The target was a nitrogen regulatory protein of the P-II family from Treponema parvum.

Target sequence: MPDTGDEKIKLRRLEIICSQSIAEDMLEGFKYKKIKCYTQFPSVMGSGYSVPKLGDSIWPQLNTMFIVYCTKDDAKKIRELITDLRKQYVGEGLACYVSKAKEW

Starting antibody Fv, with VH and VL each numbered sequentially: VH: QVQLQQSGAELMKPGASVKISCKSTGYELSLYRIEWIKQRPGHGLEWIGEIDPSDGETNYNEKFKGKATFTADTSSNTAYMQLSSLTFEDSAVYYCARLNRGYRGVIIEYWGQGTSVTVSS VL: DIVMTQSPSSLSASLGGRVTITCKASQDIKNKLGWYQHRPGKGPRLLIHYASRLQPGIPSRFSGGGSGRDYSFNISNLEPEDIATYYCLQLYSPPTFGGGTKLEIK

In silico complex, binder last:
């Protein structure tokens, strides 16, 4: 589709990695912010600043990951959602990385 | 710092209309829904409805349909509620508030200071 | 609409004492209930969210509990600044408030 307004099609890719305890709130937050298009990886292993989440007998927890391709405005909505959730889940892992994206 | 600053008190006559403003600072208005709440003396608090300033979507309490109209101006970071055909029952303090995400649901955490509307002949 | 029945409508208690306020919902609200402190001339202040979760910066002498339709709110070690009206609010459906409880310190 030809782009007739560059400021209307400024895509962002968000990579969100969070503990499984946060995942339900993230999904409901997407609904409230009208973020309809995302991909979820519901059980991923990871290690960071919190205890490891490897899904084994020593570290039984897992992370979830979301990938969102969206507008810049929707990315701002997601940033505010993440800010709100970090306030409620003190001490839990919630990471978000953003990059620019172009749809082919 | 998130703040909601409301317009000042209004003294109105029956049948008139009034428009209350709610200016947000410390965040972009388009990113959060704005709730409107009525407090009549002796009647507690009632939810009037909400607006999503990003697209103008509104949800009204059935009791206030036709009474209240919400708008938002994202360029001025200000939400508005207009009350029409004022009666004595519209005499109240009106609040705007911001809807936030909380644990397993939403919360209404940030409130304006309130706007007193007095309807008298 | 979900009706929130809050009791009592008013309370009088001594400094250092303890008070309990209750809200009963007309149906299960899945713990989606907040407790607010309201003083005239200011906006309501959120104290407790999700029935029992204390908001950041709120003293631990405030607490909440319950589930389903039946919820409670407690203030211990009452201080003069606790003079206010308290409301519950359900956010399971379109928001509805309890009738409020006016707290006075004697």
């Amino acid at each position: 589709m030809p782009d007739t307004g560059d400021e209307k099609i400024k895509l962002r890719r968000l990579e969100i990695i969070c503990s499984q305890s946060i995942a339900e709130d993230m999904l409901e937050g997407f609904k409230y912010k009208k973020i309809k298009c995302y991909t979820q990886f519901p059980s991923v292993m990871g290690s960071g600043y919190s205890v490891p989440k490897l899904g084994d007998s020593i570290w039984p927890q897992l992370n979830t990951m979301f990938i969102v391709y969206c507008t810049k405005d929707d990315a701002k909505k997601i940033r505010e959602l993440i800010t709100d959730l970090r306030k409620q889940y003190v001490g839990e892992g919630l990471a978000c990385y953003v990059s620019k994206a172009k749809e082919w | 710092q998130v703040q909601l600053q409301q317009s000042g008190a209004e003294l109105m006559k029956p049948g008139a209309s009034v428009k209350i403003s709610c200016k947000s600072t410390g965040y972009e208005l388009s990113l959060y829904r704005i709730e409107w709440i009525k407090q009549r003396p002796g009647h507690g608090l009632e939810w009037i409805g909400e607006i999503d300033p990003s697209d103008g979507e509104t949800n009204y309490n059935e009791k206030f349909k036709g009474k209240a109209t919400f708008t938002a101006d994202t360029s001025s970071n200000t939400a508005y509620m207009q009350l029409s055909s004022l009666t004595f029952e519209d005499s109240a303090v009106y609040y705007c508030a911001r809807l936030n995400r909380g644990y397993r649901g939403v919360i209404i955490e940030y409130w304006g200071q309130g706007t007193s509307v007095t309807v008298s002949s | 609409d979900i009706v929130m029945t809050q009791s009592p409508s008013s309370l009088s208690a001594s400094l250092g004492g303890r008070v309990t306020i209750t809200c009963k919902a007309s149906q299960d609200i899945k713990n989606k209930l907040g407790w607010y402190q309201h003083r005239p001339g200011k906006g309501p202040r959120l104290l407790i969210h999700y029935a029992s979760r204390l908001q950041p910066g709120i003293p631990s002498r405030f607490s909440g509990g319950g589930s389903g339709r039946d919820y409670s709110f407690n203030i211990s070690n009452l201080e003069p600044e606790d003079i206010a009206t308290y409301y519950c609010l359900q956010l399971y459906s379109p928001p509805t408030f309890g009738g409020g409880t006016k707290l006075e310190i004697k």

All structures and changes in binding were predicted by computation, and none was checked by measurement.

The first trial changed the binder by VH R98Y, and the predicted result was impaired binding. The arginine, in CDR-H3, had only grazed target D84, and the tyrosine could not be placed with confidence. The contacts left the loss unexplained, and the starting design was retained.

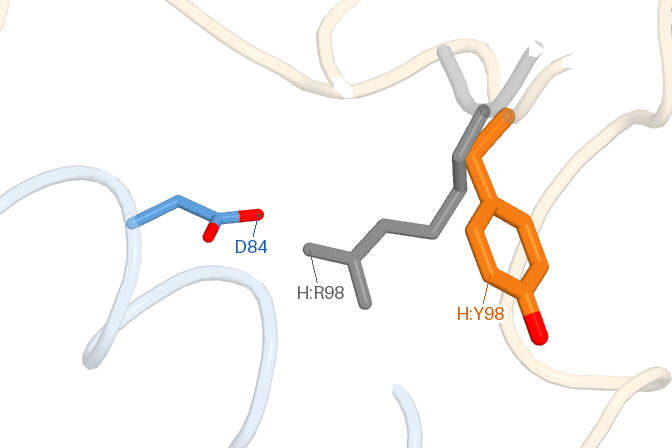
VH R98Y near target D84, with the old side chain in gray, the new one in orange and target residues in blue. Only one of the repeated predictions is pictured each time, with dashes for its possible hydrogen bonds; the text goes by what most predictions agree on, which may be fewer bonds.

The next mutant, VH R101F, was classified as strongly affinity-enhancing in the predictions. This CDR-H3 arginine had formed salt bridges with target D25 and E28 while lying against E28, L81 and L85. Phenylalanine gave up the bridges, packed against target G29, Y32, K33 and L81, and kept a backbone hydrogen bond to D84. VH R104 also gained a hydrogen bond to the backbone of target S21. The partly nonpolar site may have suited arginine poorly despite its ion pairs. This became the best design so far.

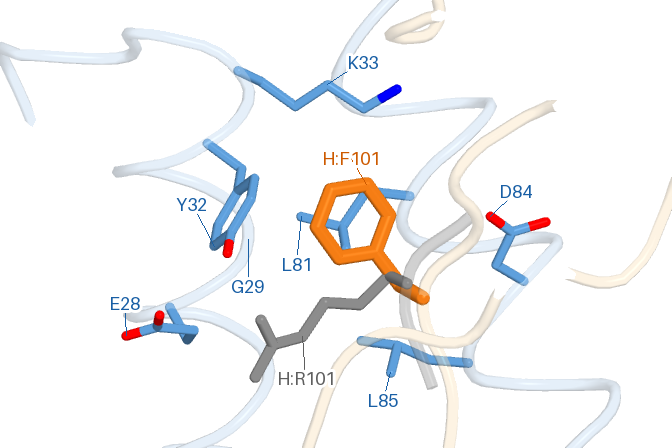
VH R101F among target E28, G29, Y32, K33, L81, D84 and L85.

As modelled, VH S54N in CDR-H2 was a loss for binding. Serine had hydrogen-bonded to target K77, whereas the longer asparagine hardly reached that lysine, suggesting that polarity alone was not enough. Serine stayed.

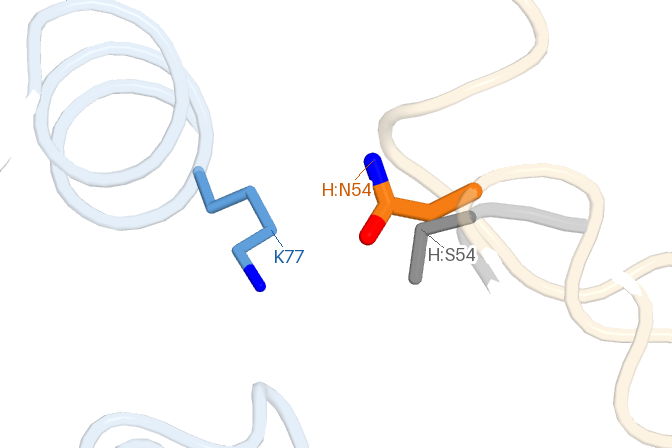
VH S54N beside target K77.

Following VH Y110G, the binder was expected to hold the target less tightly. Removing this CDR-H3 tyrosine removed its hydrogen bond to target K87. Also lost were the VH E109 salt bridge to K87, the packing of VH Y32 against target E80 and the VH F101 backbone bond to target D84. Glycine may have loosened the base of the loop, and it was discarded.

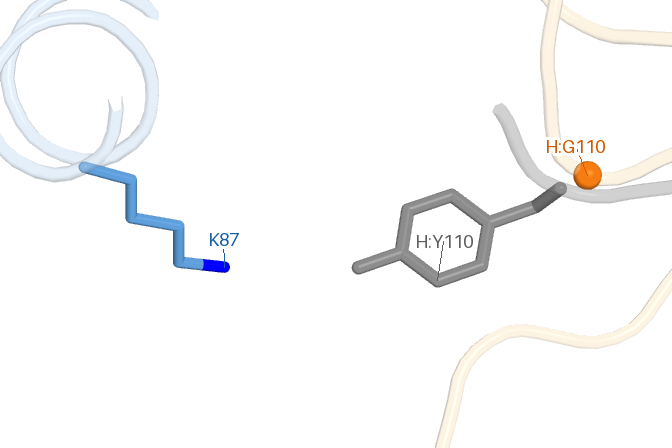
VH Y110G beside target K87.

With VH S54T introduced, predicted affinity fell. Threonine preserved the hydrogen bond to target K77 and added packing against it, so the contacts did not account for the drop. Both replacements were bulkier than serine, hinting at a preference for a small residue. Serine was again retained.

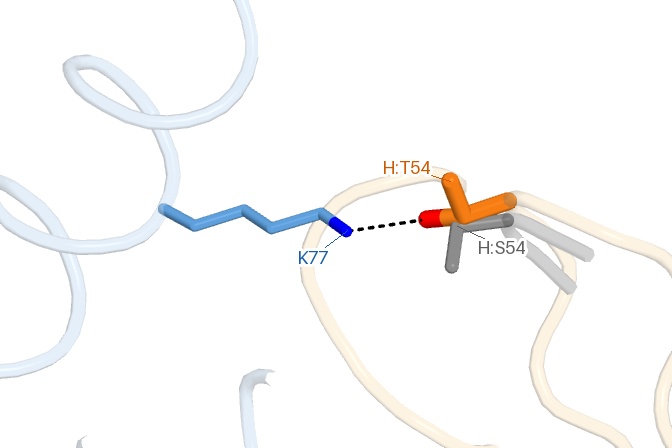
VH S54T beside target K77.

The VH E57K variant was set against the best design so far, and its computed binding was inferior. This CDR-H2 glutamate had joined VH D52 and D55 in forming salt bridges with target K34. Lysine, carrying the same charge as K34, found no stable contact. VH I107 gained packing against target Q88, but VH L31 and S54 lost contacts with target K77, and VH F101 lost its bond to D84. The charge reversal was the likely cause and was not kept.

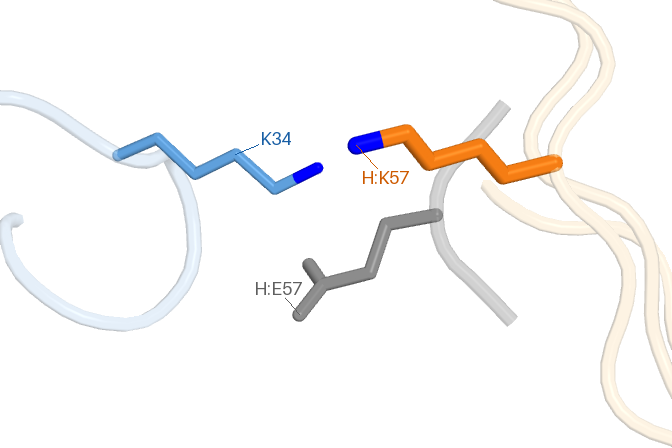
VH E57K near target K34.

Changing the binder by VH R104G had no net effect on predicted binding. The CDR-H3 arginine's salt bridge to target E24 and hydrogen bond to S21 disappeared, while its backbone bond to D25 survived. New contacts may have compensated: VH Y32 with the backbone of target E80, VH R98 with D84, and VH I107 with Q88. The mutation was not carried forward.

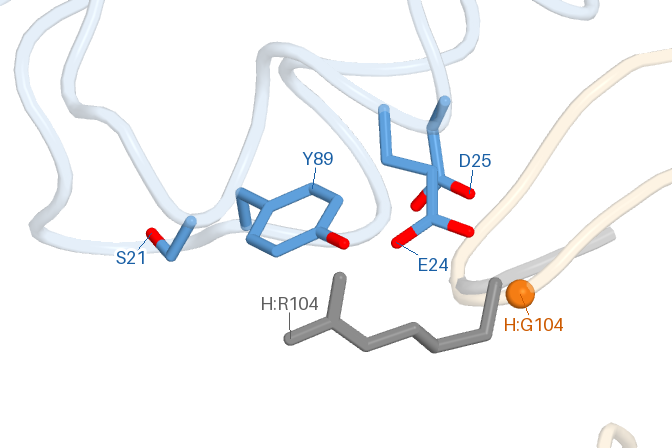
VH R104G with target S21, E24, D25 and Y89.

The mutant VH F101E was classed as affinity-neutral by prediction. Glutamate still packed against target G29 and L81 but lost the contacts with Y32, K33 and D84. VH R104 lost its bond to target S21, while VH I107 gained packing against Q88. Since glutamate roughly matched phenylalanine, the earlier gain may have owed more to removing arginine than to adding a ring. Phenylalanine remained.

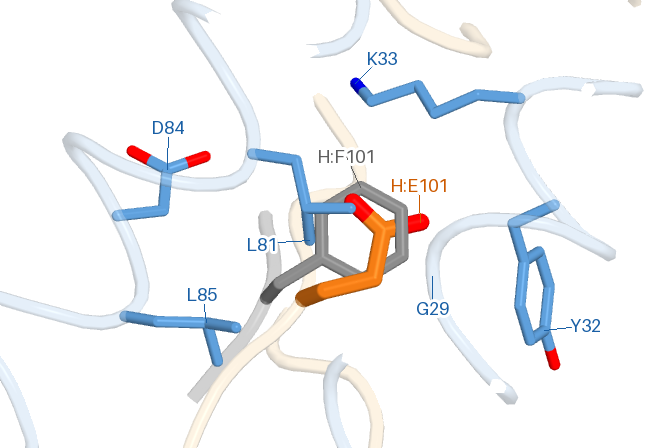
VH F101E among target G29, Y32, K33, L81, D84 and L85.

Judged by the models, VH L99G in CDR-H3 was a gain for binding. Leucine had rested against target Y32, which glycine scarcely touched, and the VH F101 backbone bond to target D84 was lost. However, VH R33 no longer sat close to the like charge of target K34. Removing bulk may have let the loops settle and eased that repulsion. The design carrying VH R101F/L99G became the best design so far.

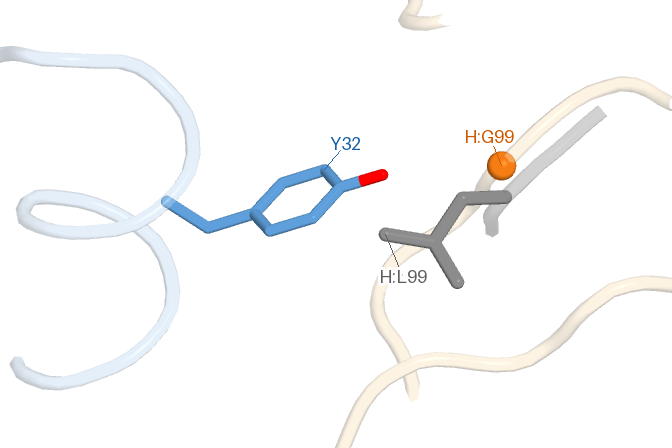
VH L99G beside target Y32.

After VH I107L, the binder was expected to bind about as tightly as the best design so far. This CDR-H3 isoleucine had only brushed target Q88, and leucine made no lasting contact, although VH D52 gained packing against target K34. The position appeared peripheral, and isoleucine was kept.

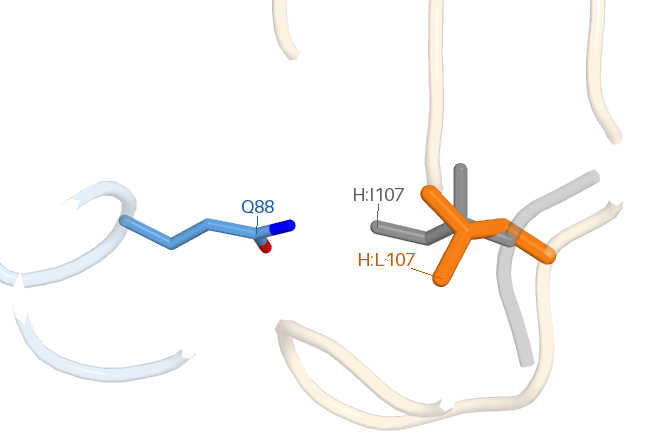
VH I107L near target Q88.

With VH L31Q introduced in CDR-H1, computed affinity fell sharply. Like leucine, glutamine packed against target K76, K77 and E80 and made a backbone hydrogen bond to K33. It even added a bond to the backbone of K77, though VH R104 lost a salt bridge it had by then formed with target D25. The carbon stems of charged residues can form a greasy surface, and burying a polar amide there may have cost more than the new bond repaid. Leucine stayed.

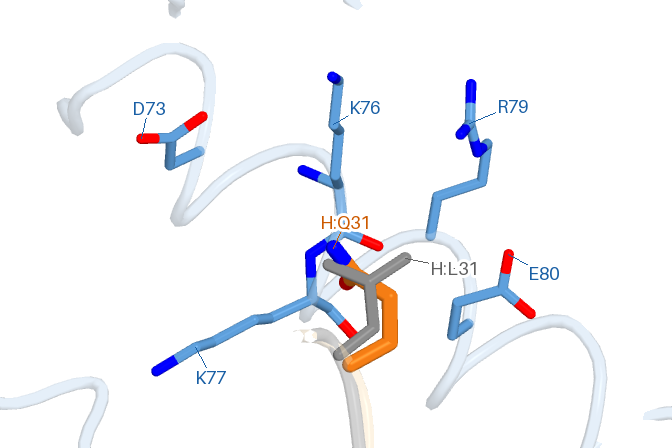
VH L31Q among target D73, K76, K77, R79 and E80.

Set against the best design so far, the VH R104I variant was far inferior in predicted binding. Arginine had formed salt bridges with target E24 and D25 and a backbone bond to D25, while the position of isoleucine was uncertain. Glycine had been tolerated, albeit before VH L99G, so lost charge alone was a doubtful explanation. A branched, nonpolar side chain may have suited the loop or this acidic patch poorly. It was rejected.

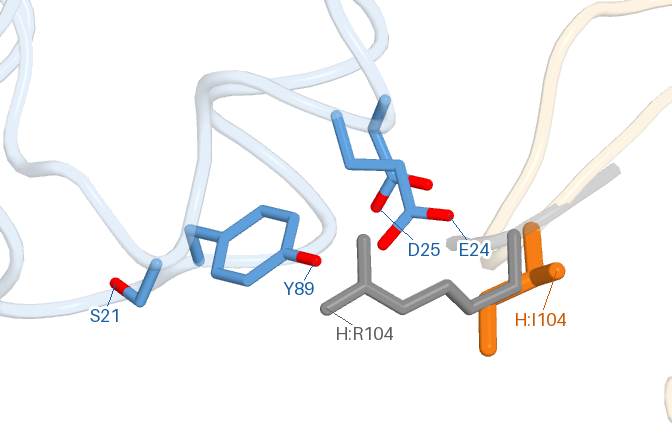
VH R104I with target S21, E24, D25 and Y89.

The binder was next changed by VH Y32M, and impaired binding was predicted. The CDR-H1 tyrosine had both packed against and hydrogen-bonded to target E80, whereas methionine, lacking the ring and hydroxyl, held no steady contact. VH Y27 gained packing against E80 and VH R98 a salt bridge with target D84, but VH R33 again approached the positive K34 of the target. Tyrosine was retained.

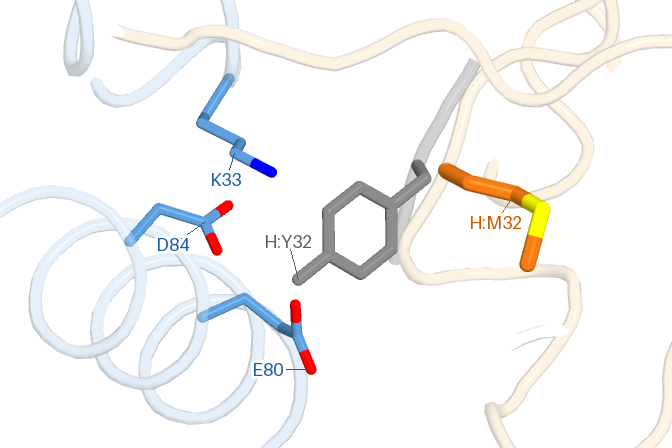
VH Y32M with target K33, E80 and D84.

The mutant VH E28Q was predicted to be affinity-neutral. The CDR-H1 glutamate's salt bridge to target K76 gave way to a faint contact. Ion pairs exposed to water often contribute little, which may have applied here. The mutation was not adopted.

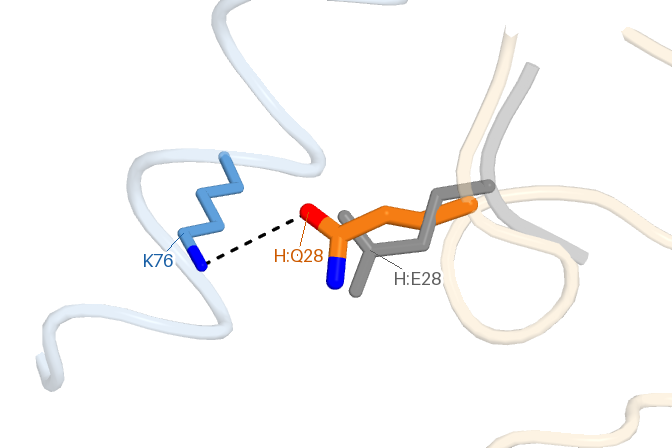
VH E28Q beside target K76.

By the predictions, VH R33P in CDR-H1 was a large loss for binding. Arginine had packed against target Y32 and hydrogen-bonded to its backbone. Proline kept only the packing, and the VH R104 salt bridge to target D25 also went. Proline cannot donate a hydrogen bond and restricts the backbone, and either could have mattered. Arginine stayed.

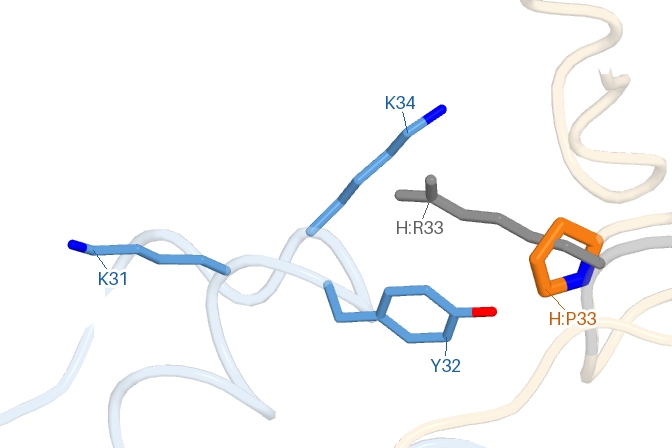
VH R33P with target K31, Y32 and K34.

Following VH Y32K, the binder was expected to bind less tightly. Lysine replaced the tyrosine's hydrogen bond and packing at target E80 with salt bridges to E80 and D84, but lay near the like charge of target K33. Together with the methionine result, this suggested that the ring and hydroxyl served better than a flexible chain, charged or not. It was discarded.

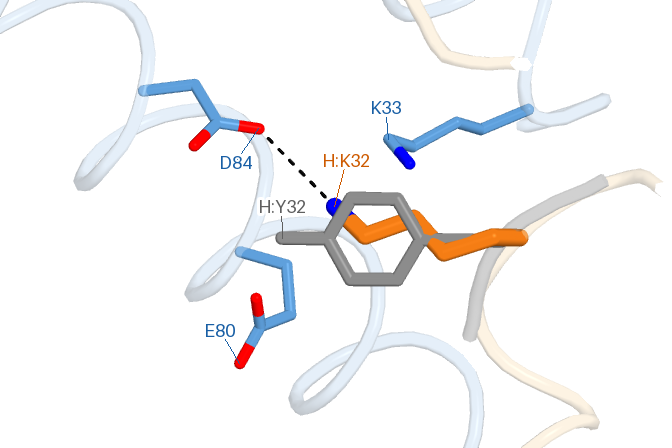
VH Y32K with target K33, E80 and D84.

The best design overall carried VH L99G/R101F and was predicted to bind far better than the start, with moderate confidence in its modelled interface.

Final design: VH: QVQLQQSGAELMKPGASVKISCKSTGYELSLYRIEWIKQRPGHGLEWIGEIDPSDGETNYNEKFKGKATFTADTSSNTAYMQLSSLTFEDSAVYYCARGNFGYRGVIIEYWGQGTSVTVSS VL: DIVMTQSPSSLSASLGGRVTITCKASQDIKNKLGWYQHRPGKGPRLLIHYASRLQPGIPSRFSGGGSGRDYSFNISNLEPEDIATYYCLQLYSPPTFGGGTKLEIK

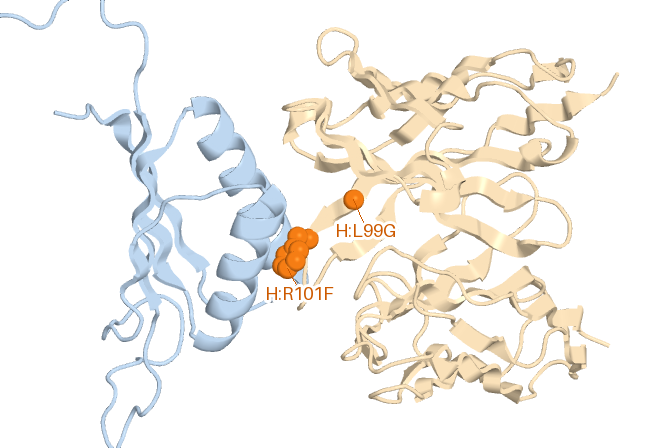
The final complex, with the target in pale blue, the binder in pale orange and the mutated side chains as orange spheres.

Against this target, the predictions favored an interface carried mainly by VH. In CDR-H1, they preferred nonpolar L31 against target K76, K77 and E80, aromatic Y32 at target E80, and R33 bonding to the backbone of target Y32. In CDR-H2, they favored small S54 at target K77 and negative charge facing K34, tested at VH E57. In CDR-H3, they preferred glycine to leucine at 99 and phenylalanine to arginine at 101, near target G29, Y32 and L81, where glutamate did about as well as phenylalanine. VH R104 suited target E24 and D25, though glycine was tolerated, and VH R98 and Y110 were best left alone. VH positions 28 and 107 accepted conservative changes.

The changes to avoid were, above all, glutamine at VH 31, proline at VH 33 and isoleucine at VH 104, followed by lysine at VH 57, flexible chains at VH 32 and extra bulk at VH 54. An added salt bridge or hydrogen bond was not in itself a reliable sign of better predicted binding.